A glutamate on a helix of the target, lipoate--protein ligase from a Candidatus Heimdallarchaeota archaeon, lay where CDR1 and CDR2 of a 115-residue nanobody converged. All complexes described here were modelled, and all binding outcomes were predicted from them rather than measured.

Target sequence: MKMKKATHRTQKGLIEVELNLENNKISALKITGDFFIYPEEALEIIEQELLNFEIEEEQLKNKIDEIYKQQQISTPGISIDDWVTVILKAVNL

Starting nanobody: QVQLQESGGGLVQAGGSLRLSCAVSGITISKYSMYWYRQAPGKQRELVAIILTSGSTDYADSAKGRFTISRDNTKNTVYLQMDNLKPEDTAVYYCNANKGLNNYWGQGTQVTVSS

Modelled complex:
């Protein structure tokens, strides 16, 4: 299955995701774009923690919120809803 | 029984506008991700617009800047405002509601844009 790709403009940048699905779960996820994120390992953690996760707005939002809290992630101008939006866009393209 | 009923389609000249409505019963749309899709003859169904429960929105490139998705949770209705319509927008437009494994579709409404 080809990787699905989407972009989403945020208040302070542009998020790009590429993902694959298998059995309605994320089997691969790559995040790029033009934004600030701290700590430096946060993107890799998000990419890894969302593997094998089911595609649904509330579940994605709760999971990403949990990752943000556990890892003390800071992304000025990017909300958790921005992540959920771009992921769901990619899934549905 | 969950029902999604699209309305507001029809024939319009290029450059014109239409507003689609999706009236929903049997579920509370405030708890659902809501989508508009379209399908032209001989083509696969394609995403047009997304609105999340939070109100966050995004659009396929073909719709960006011309179409606006919105919702009215008190009327349990989702809208698609379509401006500056082009003949390539001709398609059956479908409303979709998703929450987890719950995935509901409307029957569609025809939009035809004449040149």
């Amino acid at each position: 299955m080809k990787m699905k790709k989407a972009t989403h403009r945020t208040q302070k940048g542009l998020i790009e995701v590429e993902l694959n699905l298998e059995n309605n779960k994320i089997s691969a996820l790559k995040i790029t774009g033009d934004f600030f994120i701290y700590p430096e390992e946060a993107l890799e953690i998000i990419e890894q923690e969302l593997l094998n996760f089911e595609i649904e707005e509330e579940q994605l939002k709760n999971k990403i919120d949990e990752i943000y809290k556990q890892q003390q992630i800071s992304t000025p101008g990017i909300s958790i809803d921005d992540w959920v939006t771009v992921i769901l866009k990619a899934v549905n393209l | 029984q969950v029902q999604l009923q699209e309305s507001g389609g029809g024939l319009v000249q290029a450059g014109g506008s239409l507003r689609l409505s999706c009236a929903v019963s049997g579920i509370t749309i405030s708890k659902y991700s809501m989508y508009w899709y379209r399908q032209a003859p001989g083509k696969q169904r394609e995403l047009v617009a997304i609105i999340l429960t939070s109100g966050s929105t995004d659009y396929a490139d073909s719709a960006k800047g011309r179409f606006t998705i919105s919702r009215d949770n008190t009327k349990n209705t989702v809208y698609l405002q379509m401006d500056n319509l082009k003949p390539e927008d001709t398609a059956v437009y479908y409303c979709n509601a998703n929450k987890g494994l719950n995935n509901y579709w409307g029957q569609g409404t025809q939009v035809t844009v004449s040149s």

With each chain numbered sequentially, not by an antibody scheme, that glutamate was Glu57. It formed hydrogen bonds with binder Ser33 and Thr53 and lay against binder Leu52. CDR2 also ran along a helical stretch of the target bearing Asp81, Val84, Thr85 and Lys89, while binder Tyr35, Tyr37 and Leu47 gathered around target Asn92.

## Mutant 1

The S56T+T57I+D58G mutant, set against the starting design, was predicted to be a far weaker binder. Binder Asp58 had formed a salt bridge with target Lys89 and a hydrogen bond with target His8, and glycine kept neither. Binder position 56 also exchanged its hydrogen bond to target Thr85 for contact with Asp81. These polar losses probably explained the decline.

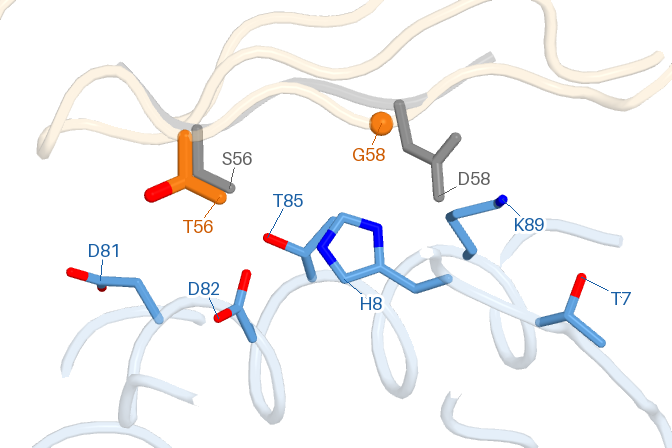
D58G and S56T near target His8, Asp81, Thr85 and Lys89, with old side chains gray, new ones orange and target residues blue. The close-ups each come from a single predicted structure, whose polar contacts are dashed; the discussion ignores those that don't recur across predictions.

## Mutant 2

Through S54R+L101I+N102R, predicted affinity rose above that of the starting design. Binder Ser54 had hydrogen-bonded to target Asp81; the longer arginine lay against both that acid and target Lys61, despite sharing the lysine's charge. The CDR3 positions made no lasting target contact, so Arg54 was the likeliest contributor, though it was not tested alone. All three mutations were carried forward.

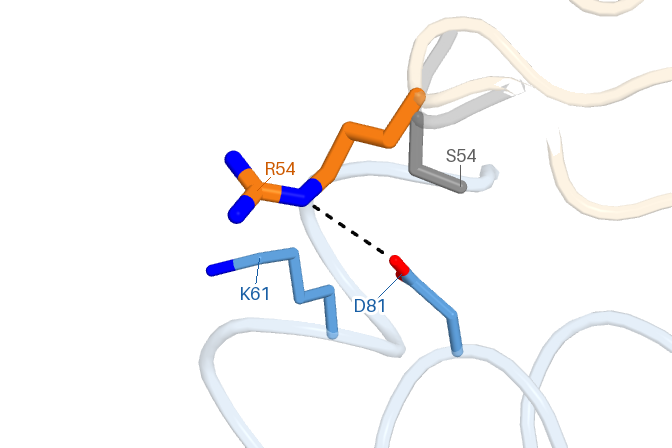
S54R beside target Lys61 and Asp81.

## Mutant 3

Mutant T53H+G100R behaved in the model as a severely compromised binder beside the best design so far. Binder Thr53 had held target Glu57 through both backbone and hydroxyl, while binder Gly100 had only grazed target Ile55 and Glu56. The mutant could not be placed reliably, so crowding by the larger side chains remained a conjecture.

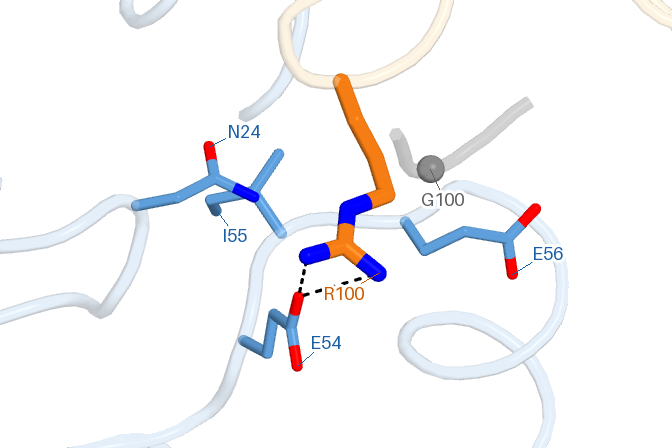
G100R near target Glu54, Ile55 and Glu56.

## Mutant 4

Carrying S33T+T57Y, the nanobody was improved in predicted binding over the best design so far. Binder Thr33 kept the hydrogen bond to target Glu57, and binder Tyr57 remained peripheral. Elsewhere, binder Tyr35 gained a hydrogen bond to target Asn92 and binder Leu52 reached target Asp81, suggesting a subtly better seating. Both mutations were carried forward.

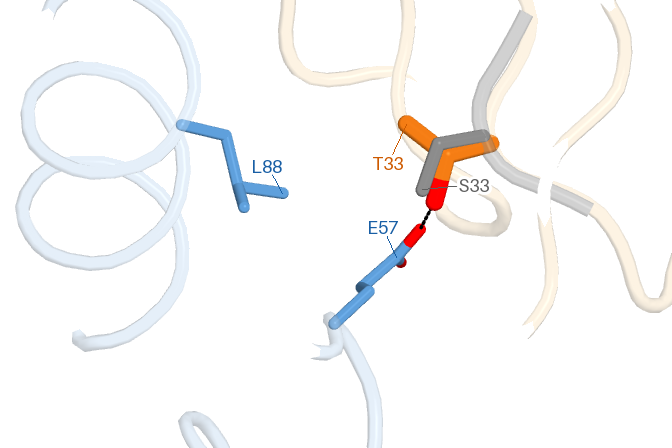
S33T beside target Glu57 and Leu88.

## Mutant 5

Set against the best design so far, Y35K+S56F+Y59G was computed to bind far more weakly. Binder Lys35 still bonded to target Asn92, and binder Gly59 kept the backbone bond to target Lys89. Phenylalanine touched target Asp81 but lacked the serine hydroxyl that had bonded to Thr85. That loss may have mattered, as may the removal of the tyrosine rings.

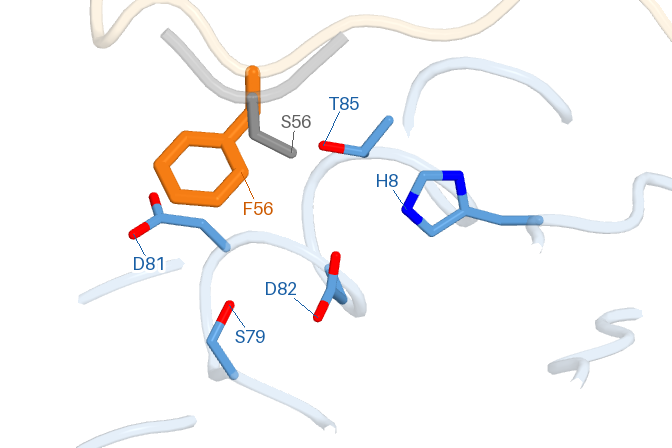
S56F near target Asp81, Asp82 and Thr85.

## Mutant 6

With T53L+R54T+Y57I, expected affinity fell far below that of the best design so far. Binder Leu53 kept the backbone bond to target Glu57 but lost the side-chain bond. Binder Arg54, by now modelled in a salt bridge with target Asp81, gave way to a neutral hydrogen-bonding residue. New salt bridges from binder Lys99 to target Glu56 and Glu58 evidently did not compensate.

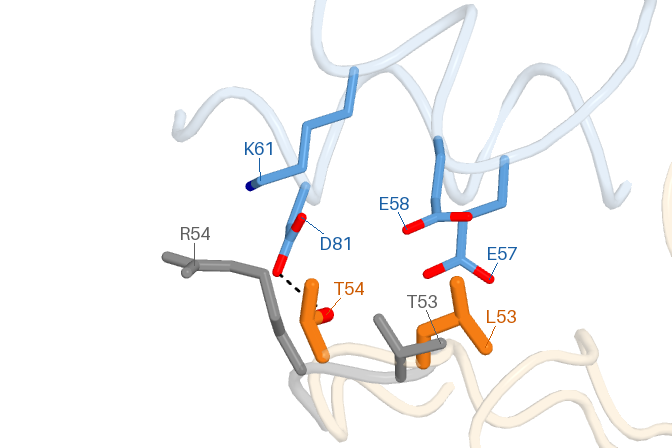
R54T and T53L among target Glu57, Glu58, Lys61 and Asp81.

## Mutant 7

Mutant R54D+Y57T was modelled as a much poorer binder than the best design so far. Binder Asp54 paired with target Lys61 but brought negative charge close to target Glu57 and Asp81. Since binder Tyr57 had scarcely met the target, repulsion at position 54 seemed the more direct explanation.

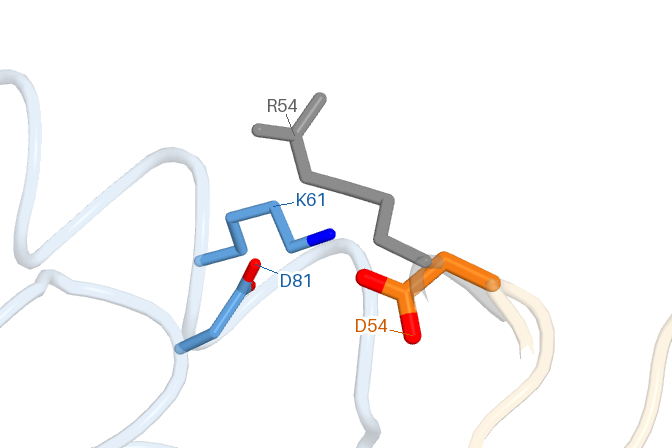
R54D beside target Lys61 and Asp81.

## Mutant 8

Carrying L52E+R54K, the nanobody was greatly impaired in predicted binding relative to the best design so far. No dependable arrangement of the complex emerged. Lysine preserved the charge at binder position 54, so suspicion fell on the glutamate, which replaced a leucine nestled among target Glu57, Asp81, Val84 and Thr85.

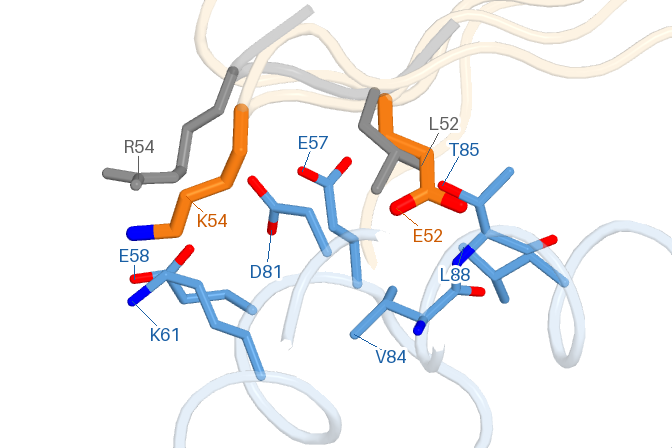
L52E and R54K, overlaid on the earlier design's pose, near target Glu57, Lys61, Asp81 and Val84.

## Mutant 9

The L52E+S56I+Y57H mutant was a far weaker predicted binder than the best design so far. Binder Glu52 hydrogen-bonded to target Thr85, but it lost the leucine's contact with Val84 and sat near the negative charge of Glu57. Binder Ile56 also gave up the serine's bond to Thr85. An acid again appeared ill suited to position 52, although its effect was not isolated.

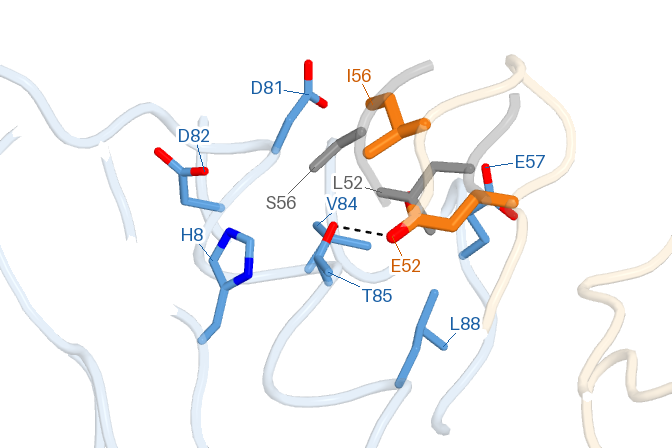
L52E and S56I near target Glu57, Asp81, Val84 and Thr85.

## Mutant 10

After R54S+S56K+Y59F, computed affinity held about level with the best design so far, which was retained. Binder position 54 traded its salt bridge with target Asp81 for a hydrogen bond, while binder Lys56 left target Thr85 and paired with Asp82. Binder Phe59 kept the backbone bond to target Lys89. One positive charge near the target's aspartates may have substituted for another.

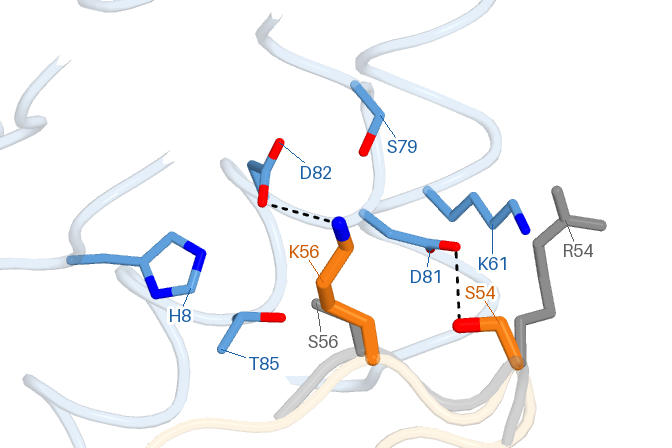
S56K and R54S near target Lys61, Asp81, Asp82 and Thr85.

## Mutant 11

Mutant T53I+R54F+Y59Q behaved in the prediction as a compromised binder next to the best design so far. Binder Ile53 had no hydroxyl for target Glu57. Binder Phe54 lost the salt bridge to target Asp81, though it gained a backbone bond to Glu57, and binder Gln59 still bonded to target Lys89. The missing polar side chains were plausible causes.

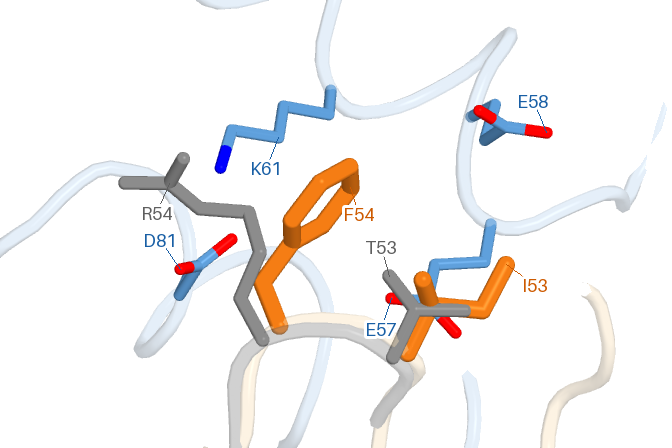
R54F and T53I among target Glu57, Glu58, Lys61 and Asp81.

## Mutant 12

Bearing T33A+R54D+G100D, the nanobody was expected to bind far less well than the best design so far. Its position on the target was uncertain. Alanine removed a hydroxyl that had bonded to target Glu57, and the aspartates replaced residues near target Asp81 and Glu56, where repulsion was conceivable.

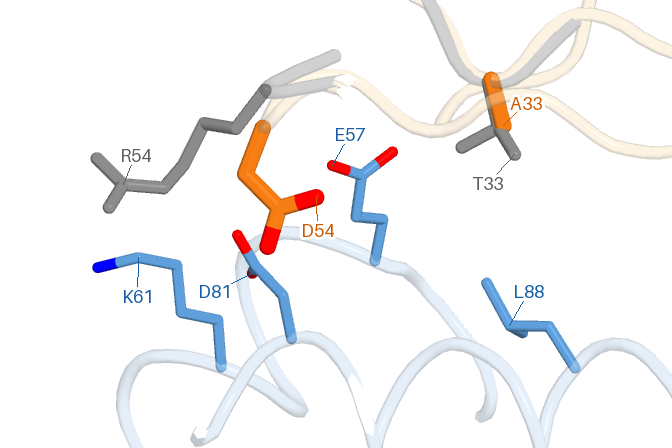
R54D and T33A, overlaid on the earlier design's pose, near target Glu57, Lys61 and Asp81.

## Mutant 13

Compared with the best design so far, R54E+D58E was a much weaker binder in the model. Binder Glu58 preserved the aspartate's bonds to target His8 and Lys89. Binder Glu54 paired with target Lys61 but faced the like charge of Asp81, and binder Ser56 lost its bond to target Thr85. The pattern echoed R54D, though the longer acid at 58 may have contributed.

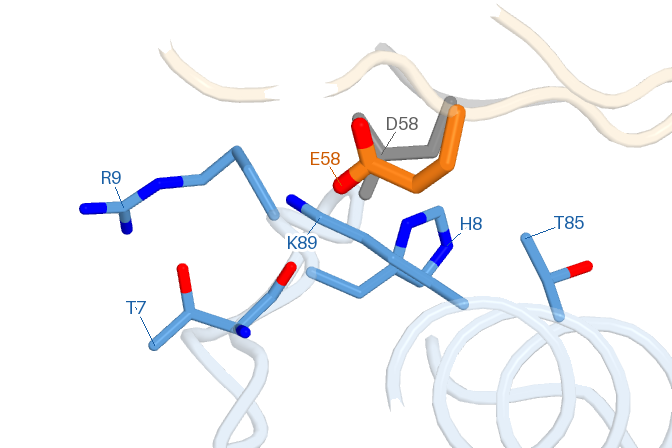
D58E near target His8, Thr85 and Lys89.

## Mutant 14

Through Y35R+Y59W, predicted affinity fell below that of the best design so far. Binder Arg35 left target Asn92 for the backbone of Leu88 and contact with Leu93, and binder Tyr37 also lost its bond to Asn92. Binder Trp59 kept the backbone bond to target Lys89, so the rearrangement around Asn92 was the likelier cause.

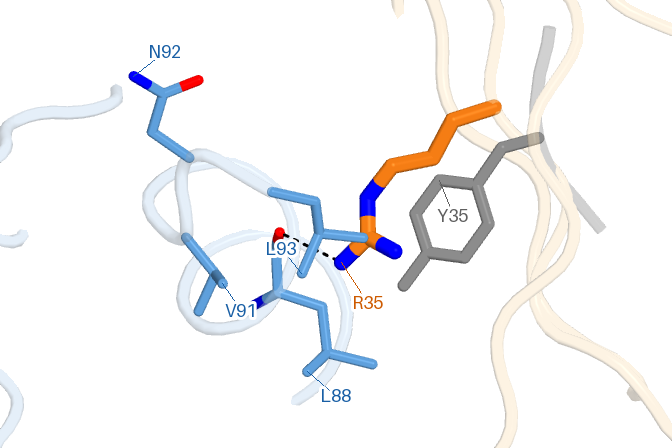
Y35R near target Leu88, Asn92 and Leu93.

## Mutant 15

Mutant T33K+G100V emerged from the calculation as a far poorer binder than the best design so far. The model settled on no trustworthy placement. Although lysine complemented target Glu57 in charge, it may have been too long for the space threonine had filled, and valine may have constrained CDR3.

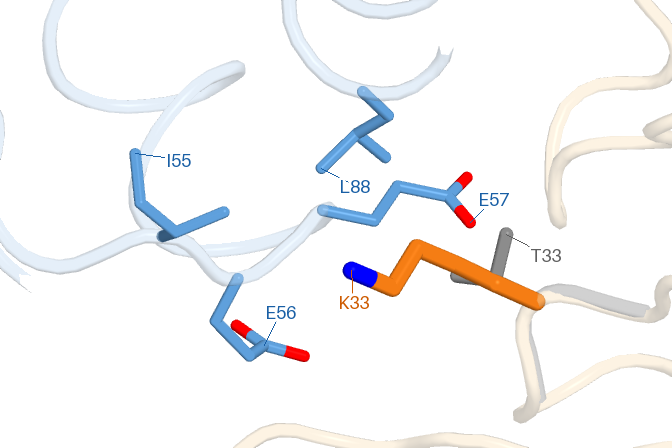
T33K, overlaid on the earlier design's pose, near target Glu56, Glu57 and Leu88.

## Mutant 16

Carrying Y35I+T53N+K99H, the nanobody was heavily impaired in computed binding against the best design so far. Binder Ile35 touched target Asn92 without hydrogen bonding, and binder Asn53, although polar, did not reproduce the threonine's side-chain bond to target Glu57. A new bond from binder His99 to target Glu56 apparently could not offset these losses.

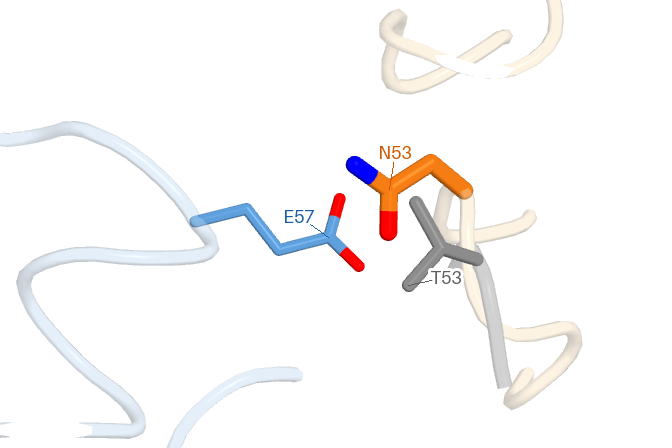
T53N beside target Glu57.

## Mutant 17

The L52F+R54D+G100D mutant, set against the best design so far, was predicted to be far weaker. Its contacts could not be assigned with confidence. Phenylalanine may have overfilled the leucine's place against target Val84 and Thr85, but the same aspartates had also accompanied a large decline in mutant 12.

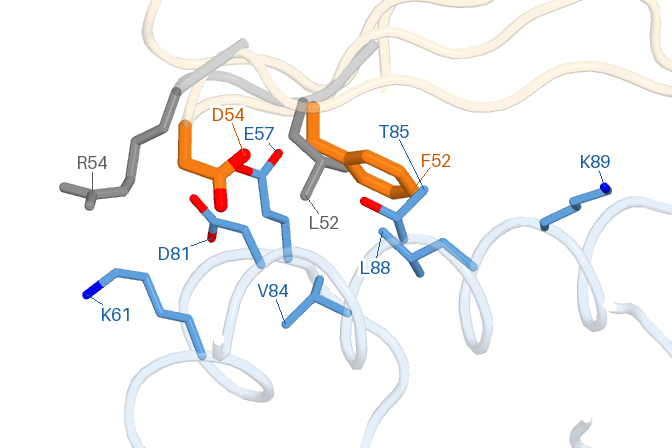
L52F and R54D, overlaid on the earlier design's pose, near target Glu57, Asp81, Val84 and Thr85.

## Mutant 18

With T33N+S56Y+Y57H, expected affinity dropped steeply from the best design so far. No reliable complex was available to explain it. Binder Thr33 and Ser56 had offered compact hydroxyl groups to target Glu57 and Thr85, respectively, and larger polar residues perhaps could not match that geometry.

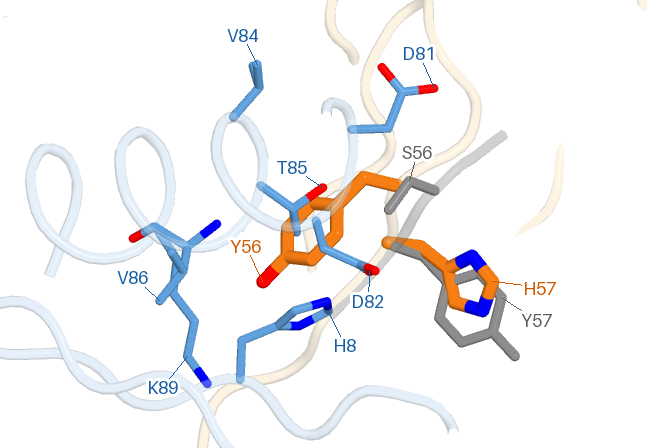
S56Y and Y57H, overlaid on the earlier design's pose, near target His8, Asp82 and Thr85.

## Mutant 19

Mutant R54Y+S56L behaved in the model as a much weaker binder than the best design so far. Binder Tyr54 replaced the salt bridge to target Asp81 with a hydrogen bond, and binder Leu56 touched Asp81 instead of bonding to Thr85. Binder Tyr35 also slipped away from target Asn92. Unlike mutant 10, this one supplied no replacement positive charge, which may explain the difference.

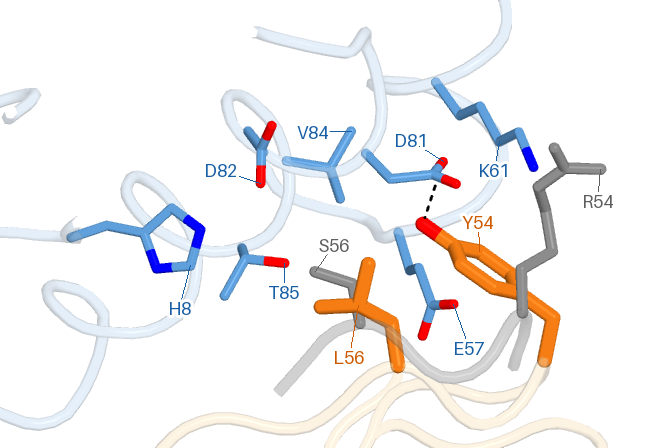
R54Y and S56L near target Lys61, Asp81 and Thr85.

## The resulting design

The best design overall was mutant 4, which carried S33T+S54R+T57Y+L101I+N102R. It was predicted to bind far better than the starting nanobody, and its interface was modelled with confidence.

Final sequence: QVQLQESGGGLVQAGGSLRLSCAVSGITISKYTMYWYRQAPGKQRELVAIILTRGSYDYADSAKGRFTISRDNTKNTVYLQMDNLKPEDTAVYYCNANKGIRNYWGQGTQVTVSS

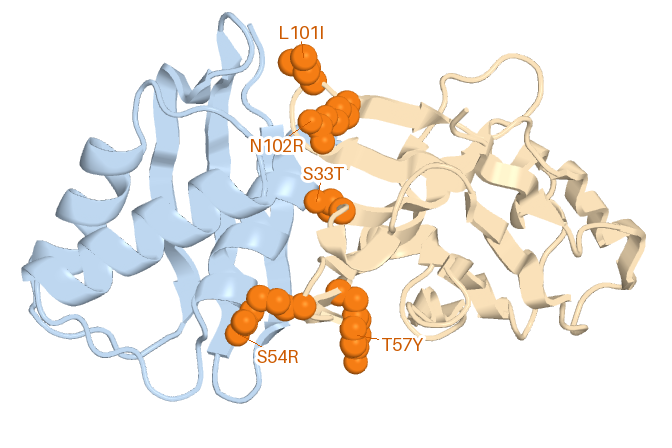
The final complex, with the target pale blue, the binder pale orange and side chains that differ from the start as orange spheres.

Because mutations always came in groups, the preferences of single positions remained inferences. Around target Glu57, the predictions favored small hydroxyl-bearing residues, threonine at binder positions 33 and 53, with leucine at 52 covering target Val84 and Thr85. They favored a positive charge near target Asp81 and Asp82, supplied by binder Arg54 alongside Ser56, or about equally by Lys56 alongside Ser54. Further along, they favored binder Asp58 against target His8 and Lys89, and binder Tyr35 at target Asn92, supported by the unvaried Tyr37 and Leu47. Binder position 59 bonded through its backbone, while position 57 and CDR3 made little direct contact.

The predictions disfavored acids at binder positions 52 and 54, loss of the hydroxyl at 33 or 53, bulky uncharged residues at 56, and replacement of Tyr35. Every mutant that replaced binder Gly100 also fared badly. New contacts at the edge of the site did not rescue predicted binding once the central hydrogen bonds and charge pairing were disturbed.